Nanobody variants against a DUF1722 domain-containing protein

The target was a DUF1722 domain-containing protein from Lactobacillales.

Target sequence: MSDASLKTYQKQWAYQKYWVMAHSQQHYNALRELFKGNQWSEEKVLTFHCLIEEAQAIPPTVKSLRTAYQHVWGYFKKVASQEEKDHFKDLDAQLETKSEEMLCFLQEMTAHYQPSYLLSCRLITKGP

Starting nanobody sequence: EVQLVESGGGLVQPGGSLTLSCAASGSVSGIAVMAWYRQAPGKKRELVAGITSGGRTEYMDSVKGRFTISRDNAKNSVYLQMNSLRAEDTAVYYCAAVELLGSSLPKYWGQGTLVTVSS

Computed backbone of the complex, before any changes:
Amino acid sequence: MSDASLKTYQKQWAYQKYWVMAHSQQHYNALRELFKGNQWSEEKVLTFHCLIEEAQAIPPTVKSLRTAYQHVWGYFKKVASQEEKDHFKDLDAQLETKSEEMLCFLQEMTAHYQPSYLLSCRLITKGP
Amino acid sequence: EVQLVESGGGLVQPGGSLTLSCAASGSVSGIAVMAWYRQAPGKKRELVAGITSGGRTEYMDSVKGRFTISRDNAKNSVYLQMNSLRAEDTAVYYCAAVELLGSSLPKYWGQGTLVTVSS
Repeated sequence: MSDASLKTYQKQWAYQKYWVMAHSQQHYNALRELFKGNQWSEEKVLTFHCLIEEAQAIPPTVKSLRTAYQHVWGYFKKVASQEEKDHFKDLDAQLETKSEEMLCFLQEMTAHYQPSYLLSCRLITKGP
Repeated sequence: EVQLVESGGGLVQPGGSLTLSCAASGSVSGIAVMAWYRQAPGKKRELVAGITSGGRTEYMDSVKGRFTISRDNAKNSVYLQMNSLRAEDTAVYYCAAVELLGSSLPKYWGQGTLVTVSS
């Protein structure tokens, strides 16, 4: 197993981490731990794919969506206007019924402020 | 508890073929990866091939193109088709199962089936 394989999967993890968080905190934690410590291996590649596949099968909950969207919001805290901050707070409070509107708002914020990571990440570009 | 039962090992000439089978039983709902490992005399046990419930496969480099792993999720079974066998493939082959949300390493092991490649 090569260093090129590790770099490939690190990029895949970075792409998907908030999407996984939106589906399951437990799977997010397991994937984060996968990249710590021991050498990269074929066993870890198989585990990576299984964790992503299982997260895909778990429907997001309001709790897991809130956690993921709050992490995305962290990219805007220092640059957002007060009006934008109030709008985020309002959508967050109503997330049970406004989750699509929250995603749309965070997509608009990403397009406006251009944070490099969010421009390509799975949760923002493809949705939960 | 998960029980794994292998079959299909034996003596074969270089260039020959064998199919290994493994059936899993017991508490199988938490099994994410099924895999074949092998251990040659004096060597460490090593992953040969693995397959996810979604069908994604991985192979060690020395067996790519010669071995094919497949999985029947309805039967909780995994198979290893071994073609173009070489003397260095001689080993005890172990079926293994990995629980998701634990280690990437197998929790459950079969008893092993011997494959001997010799003229």

Every structure and effect described here came from a model's prediction of the interface, not from measurement.

1. The first mutant changed T to K at position 52 and S to I at position 104 of the starting nanobody, the initial baseline. T52, in CDR2, had rested against target L46 and C50 and hydrogen-bonded to E53, while S104, in CDR3, had touched target E43, K44 and T47. The pair was predicted to impair binding severely. The mutant could not be placed reliably on the target, and neither mutation could be blamed separately.

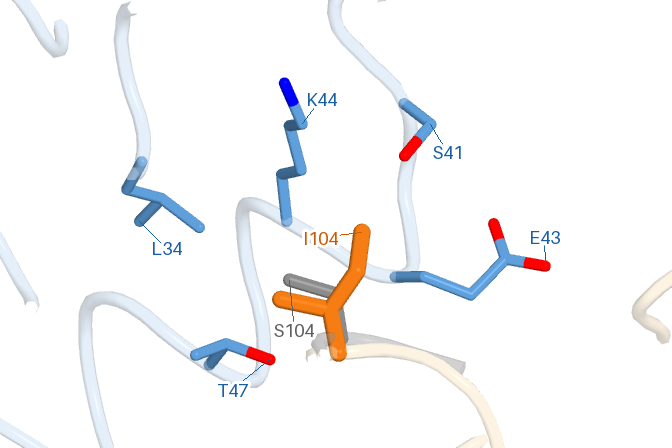
S to I at position 104 is overlaid on the baseline pose, with the old side chain gray, the new one orange, and target residues including E43, K44 and T47 blue. Dashes in these pictures mark polar contacts in a single prediction; a bond that most other predictions lack is treated as absent in the text.

2. This mutant changed A to L at position 32 in CDR1, where the alanine methyl group had touched target C50. The predicted effect was that binding got weaker. No dependable binding geometry emerged, although one possibility was that the larger side chain fitted poorly as this baseline sat on the target.

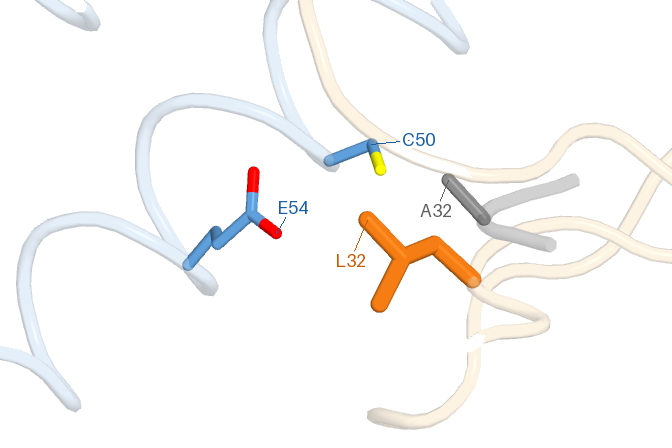
A to L at position 32 is shown with target C50 and E54.

3. The mutation T to Y at position 52 put an aromatic ring where threonine had met target L46, C50 and E53. Introducing it greatly decreased the binder's predicted affinity. The modelled arrangement was uncertain, but threonine had lain directly against a target helix, and tyrosine was plausibly too large for that space.

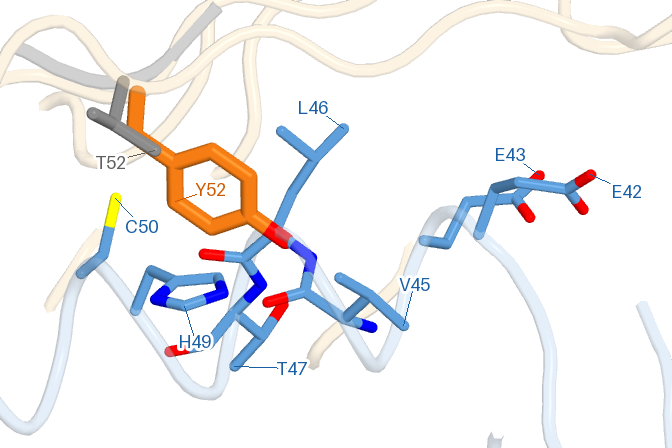
T to Y at position 52 is overlaid on the baseline pose near target L46, H49 and C50.

4. Two CDR2 mutations came together, T to H at position 52 and R to E at position 56. T52 had contacted target L46, C50 and E53, and R56 had hydrogen-bonded to target Y9 and H49 while leaning on the latter. With both changes, the modelled interaction was badly undermined, and no trustworthy contacts could be read. Histidine may have crowded the helix, or the new glutamate may have been repelled by target E53.

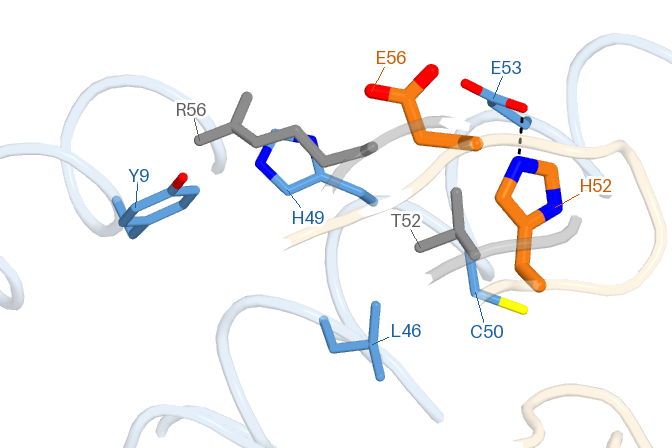
T to H at position 52 and R to E at position 56 appear with target Y9, L46, H49, C50 and E53.

5. The mutation T to E at position 52 gave a negative charge to the residue beside target L46, C50 and E53. When introduced into this binder, it sharply impaired predicted binding and left the placement unresolved. A carboxylate would presumably suit neither the nonpolar patch nor the neighbouring acid. More generally, every replacement so far had been larger than threonine, which suggested limited room.

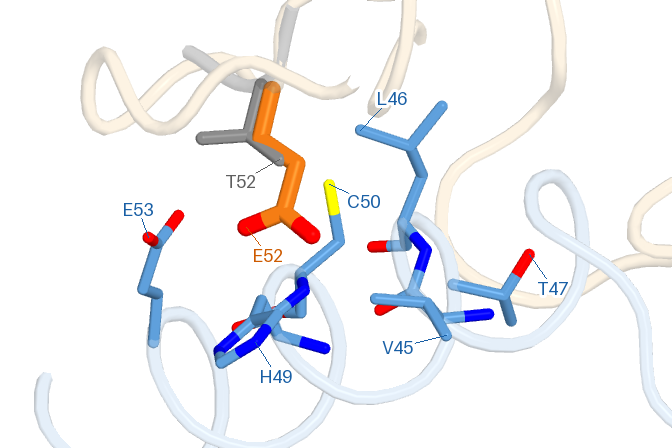
T to E at position 52 is overlaid on the baseline pose near target L46, C50 and E53.

6. This mutant changed P to L at position 106, a CDR3 residue with no persistent target contact. The mutation probably improved binding, according to the prediction, and the mutant became the baseline. L106 made no lasting contact either, but the nanobody shifted on the target. Binder V33 now met target T47, and binder R56 lay against target L46 and formed a salt bridge with E53. Binder T52 and G54 lost their hydrogen bonds to target E53, and binder L47 left target E43. Proline restricts the backbone, so replacing it may have let CDR3 settle differently.

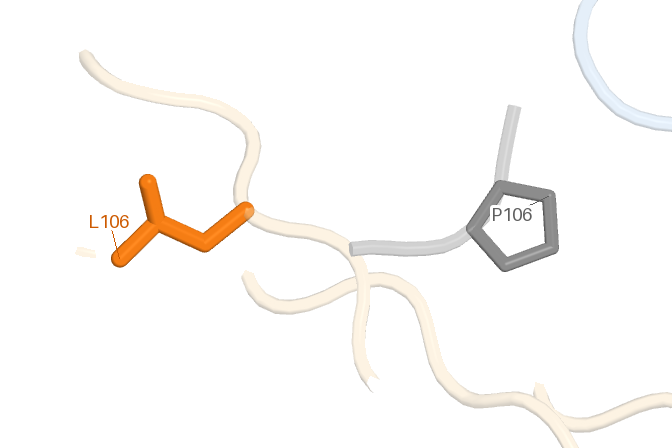
P to L at position 106 is shown with the old binder overlaid on the new pose and no target residue near enough to draw.

7. The mutation S to Q at position 103 lengthened a CDR3 side chain that, in the new baseline, touched and hydrogen-bonded to target N29. The expected effect was that binding got neither appreciably stronger nor weaker, so serine stayed. Glutamine kept both interactions and also reached target Q26. Either polar residue apparently served, and the extra contact brought no evident benefit.

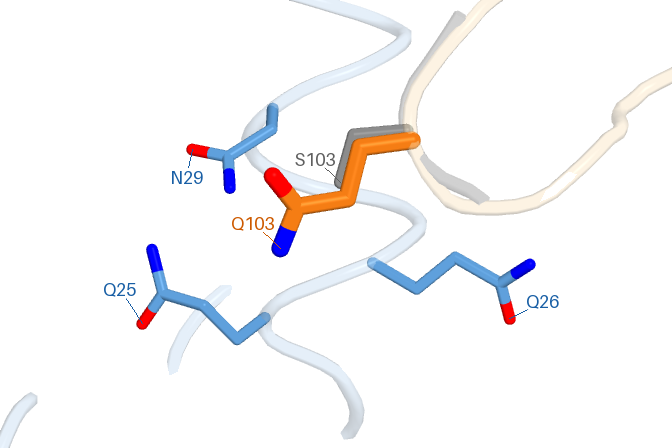
S to Q at position 103 is shown with target Q25, Q26 and N29.

8. This mutant combined T to Y at position 52 with R to S at position 56. T52 had rested on target L46 and C50, while R56 had lain along target L46 and H49 and paired with E53. Introducing the two mutations greatly decreased computed affinity, and no reliable complex was obtained. Tyrosine had already been unfavourable alone in the starting design, and serine could offer neither the reach nor the charge of arginine.

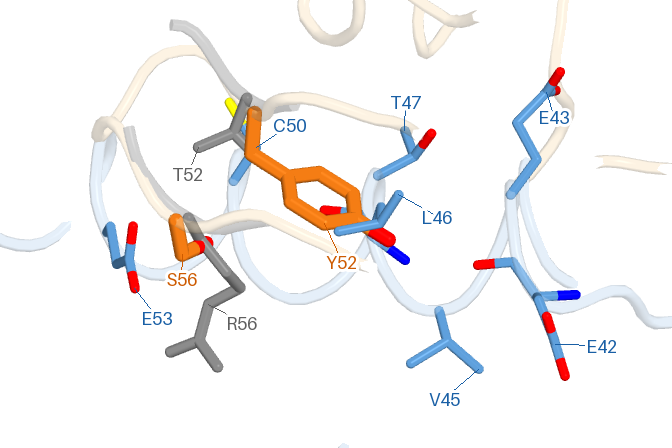
T to Y at position 52 and R to S at position 56 are overlaid on the baseline pose near target L46, C50 and E53.

9. The mutation V to R at position 98 replaced a small CDR3 side chain that had sat against target E43. Due to this change, the predicted interaction was severely undermined. Arginine hydrogen-bonded to target T47 instead of pairing with the glutamate. The nanobody moved, separating its V33 from target T47 and its T52 and R56 from target L46. Accommodating the long side chain seemingly cost more packing than the hydrogen bond repaid.

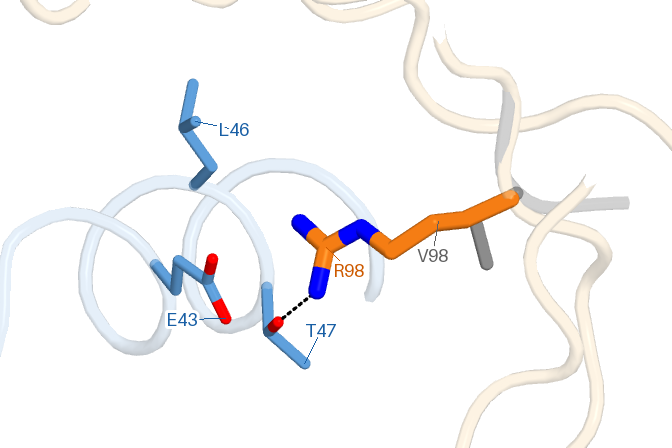
V to R at position 98 appears with target E43, L46 and T47, with the old binder overlaid on the new pose.

10. This mutant changed L to Q at position 100 in CDR3, where leucine had lain against target Q26 and H27. In this binder, the mutation strongly impaired predicted binding. The new contacts could not be assigned with confidence. Because glutamine is similar in size but polar, the result suggested a need for nonpolar surface here.

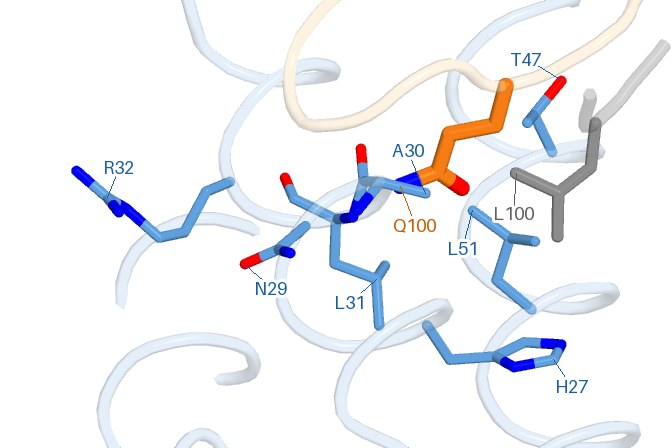
L to Q at position 100 is overlaid on the baseline pose near target H27, A30 and L51.

11. This mutant carried G to M at position 54 and T to N at position 57, both in CDR2. G54 had no consistent target contact in the baseline, and T57 only grazed target L46. Together the mutations probably improved binding in the model, and both entered the baseline. M54 lay against target E53 and E54, whereas N57 had no stable partner on the target. Methionine may have helped by covering the hydrocarbon portions of the glutamates, but neither mutation was tested alone.

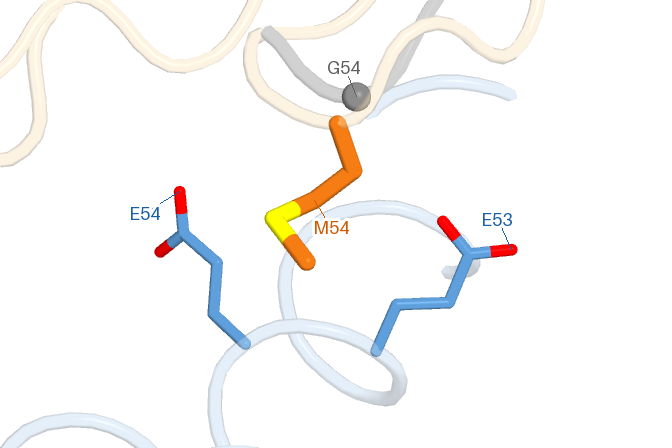
G to M at position 54 is shown with target E53 and E54.

12. Here V to F at position 33, in CDR1, accompanied V to R at position 98. V33 had touched target L46 and T47, and V98 had touched target E43. The computed effect was that binding got much weaker. The nanobody shifted, with F33 against target L46 and C50 and R98 lacking a steady contact. Binder T52 regained its hydrogen bond to target E53, but both it and R56 left target L46, and binder S53 lost a hydrogen bond to target E54. The resemblance to mutant 9 suggested that arginine could account for much of the loss, leaving phenylalanine's own effect unknown.

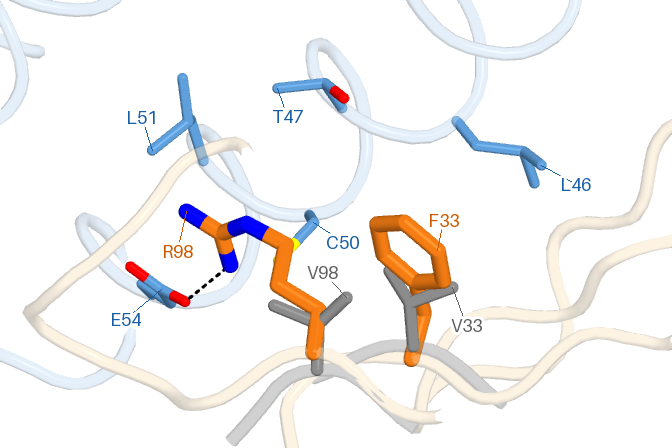
V to F at position 33 and V to R at position 98 appear with target L46, T47 and C50, with the old binder overlaid on the new pose.

13. The mutation A to L at position 32 was made in the current baseline, where alanine only brushed target C50. Introducing it increased predicted affinity, and this mutant became the baseline. Leucine nestled against target C50 and L51, although binder S53 lost its hydrogen bond to target E54. The same mutation had been unfavourable in mutant 2. The intervening mutations and the shift in position had plausibly opened a gap that a larger nonpolar side chain could fill.

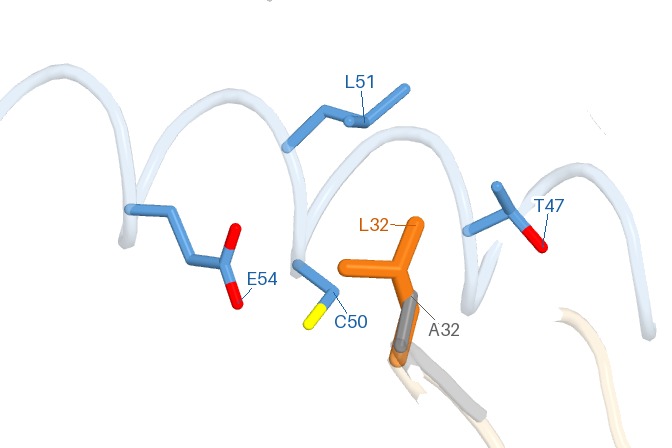
A to L at position 32 is shown with target T47, C50, L51 and E54.

14. The mutation L to T at position 100 shortened the side chain that had rested on target Q26 and H27. As a result, the modelled interaction was greatly undermined. Threonine made only glancing contact with target A30 and L51, and binder L105 lost its contact with target L51. Together with mutant 10, this suggested that the position needed both leucine's reach and its nonpolar character.

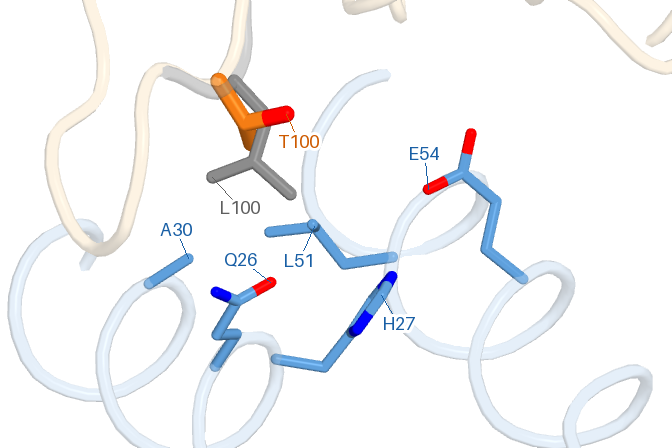
L to T at position 100 is shown with target Q26, H27, A30 and L51.

15. This mutant paired S to G at position 53 with L to Y at position 105. S53, in CDR2, had skimmed target C50 and E54, whereas L105, in CDR3, had sat among target A30, L34, T47 and L51. When introduced together, the mutations severely impaired predicted binding. Tyrosine kept leucine's partners, added target E33 and hydrogen-bonded to the backbone of A30. Elsewhere, binder L100 traded target H27 for A30, binder S103 lost its hydrogen bond to target N29, and binder R56 left target L46. The ring may have displaced its neighbours, or glycine may have loosened CDR2.

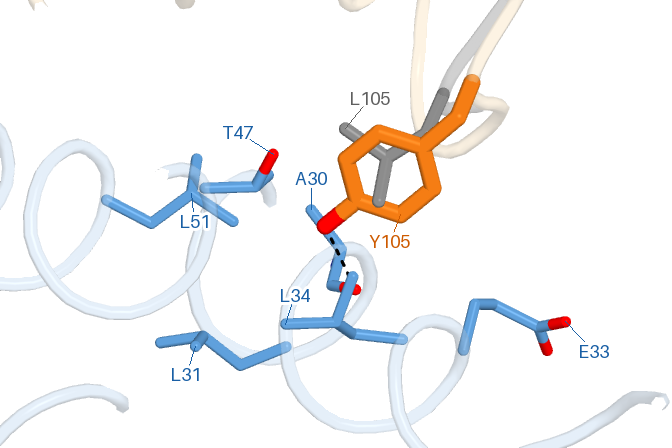
L to Y at position 105 is shown with target A30, E33, L34, T47 and L51.

16. The mutation L to T at position 105 put a smaller, more polar residue where leucine had met target A30, L34, T47 and L51. It was predicted to impair binding. Threonine only grazed target T47. Binder L100 gained contact with target L51, and binder E58 was no longer close to the like-charged target E42, but these changes apparently did not make up for the lost nonpolar packing.

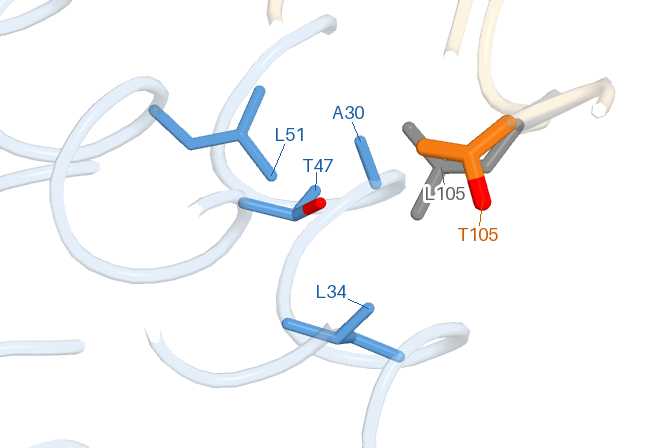
L to T at position 105 is shown with target A30, L34, T47 and L51.

The best design overall was mutant 13, which carried A to L at position 32, G to M at position 54, T to N at position 57 and P to L at position 106. It was predicted to bind far better than the start, and its interface was modelled with confidence.

Final sequence: EVQLVESGGGLVQPGGSLTLSCAASGSVSGILVMAWYRQAPGKKRELVAGITSMGRNEYMDSVKGRFTISRDNAKNSVYLQMNSLRAEDTAVYYCAAVELLGSSLLKYWGQGTLVTVSS

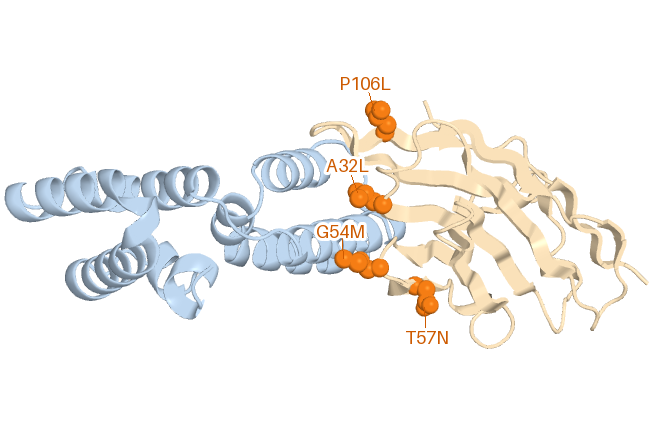
The whole final complex is shown with the target pale blue, the binder pale orange, and side chains that differ from the start as orange spheres.

Against this target, the predictions favoured aliphatic side chains fitted to a helical surface. Binder L32 covered target C50 and L51, binder L100 met target Q26 and H27, and binder L105 sat among target A30, L34, T47 and L51. The compact binder residues V33, T52 and V98 lined the target helix from E43 to C50. Polar contacts complemented this packing: binder R56 and K107 formed salt bridges with target E53 and E43, respectively, while binder Y37, the G102 backbone and S103 hydrogen-bonded to target E43, Q26 and N29 in that order. Glutamine served about as well at position 103. The predictions also favoured binder M54 with N57, and leucine over proline at position 106, with L32 helping only in the design that already had these changes.

They disfavoured larger or charged residues at binder position 52, arginine at 98, polar replacements at 100, threonine at 105, and tyrosine at 105 combined with glycine at 53. A new hydrogen bond was no guarantee of better predicted binding when contacts elsewhere were lost.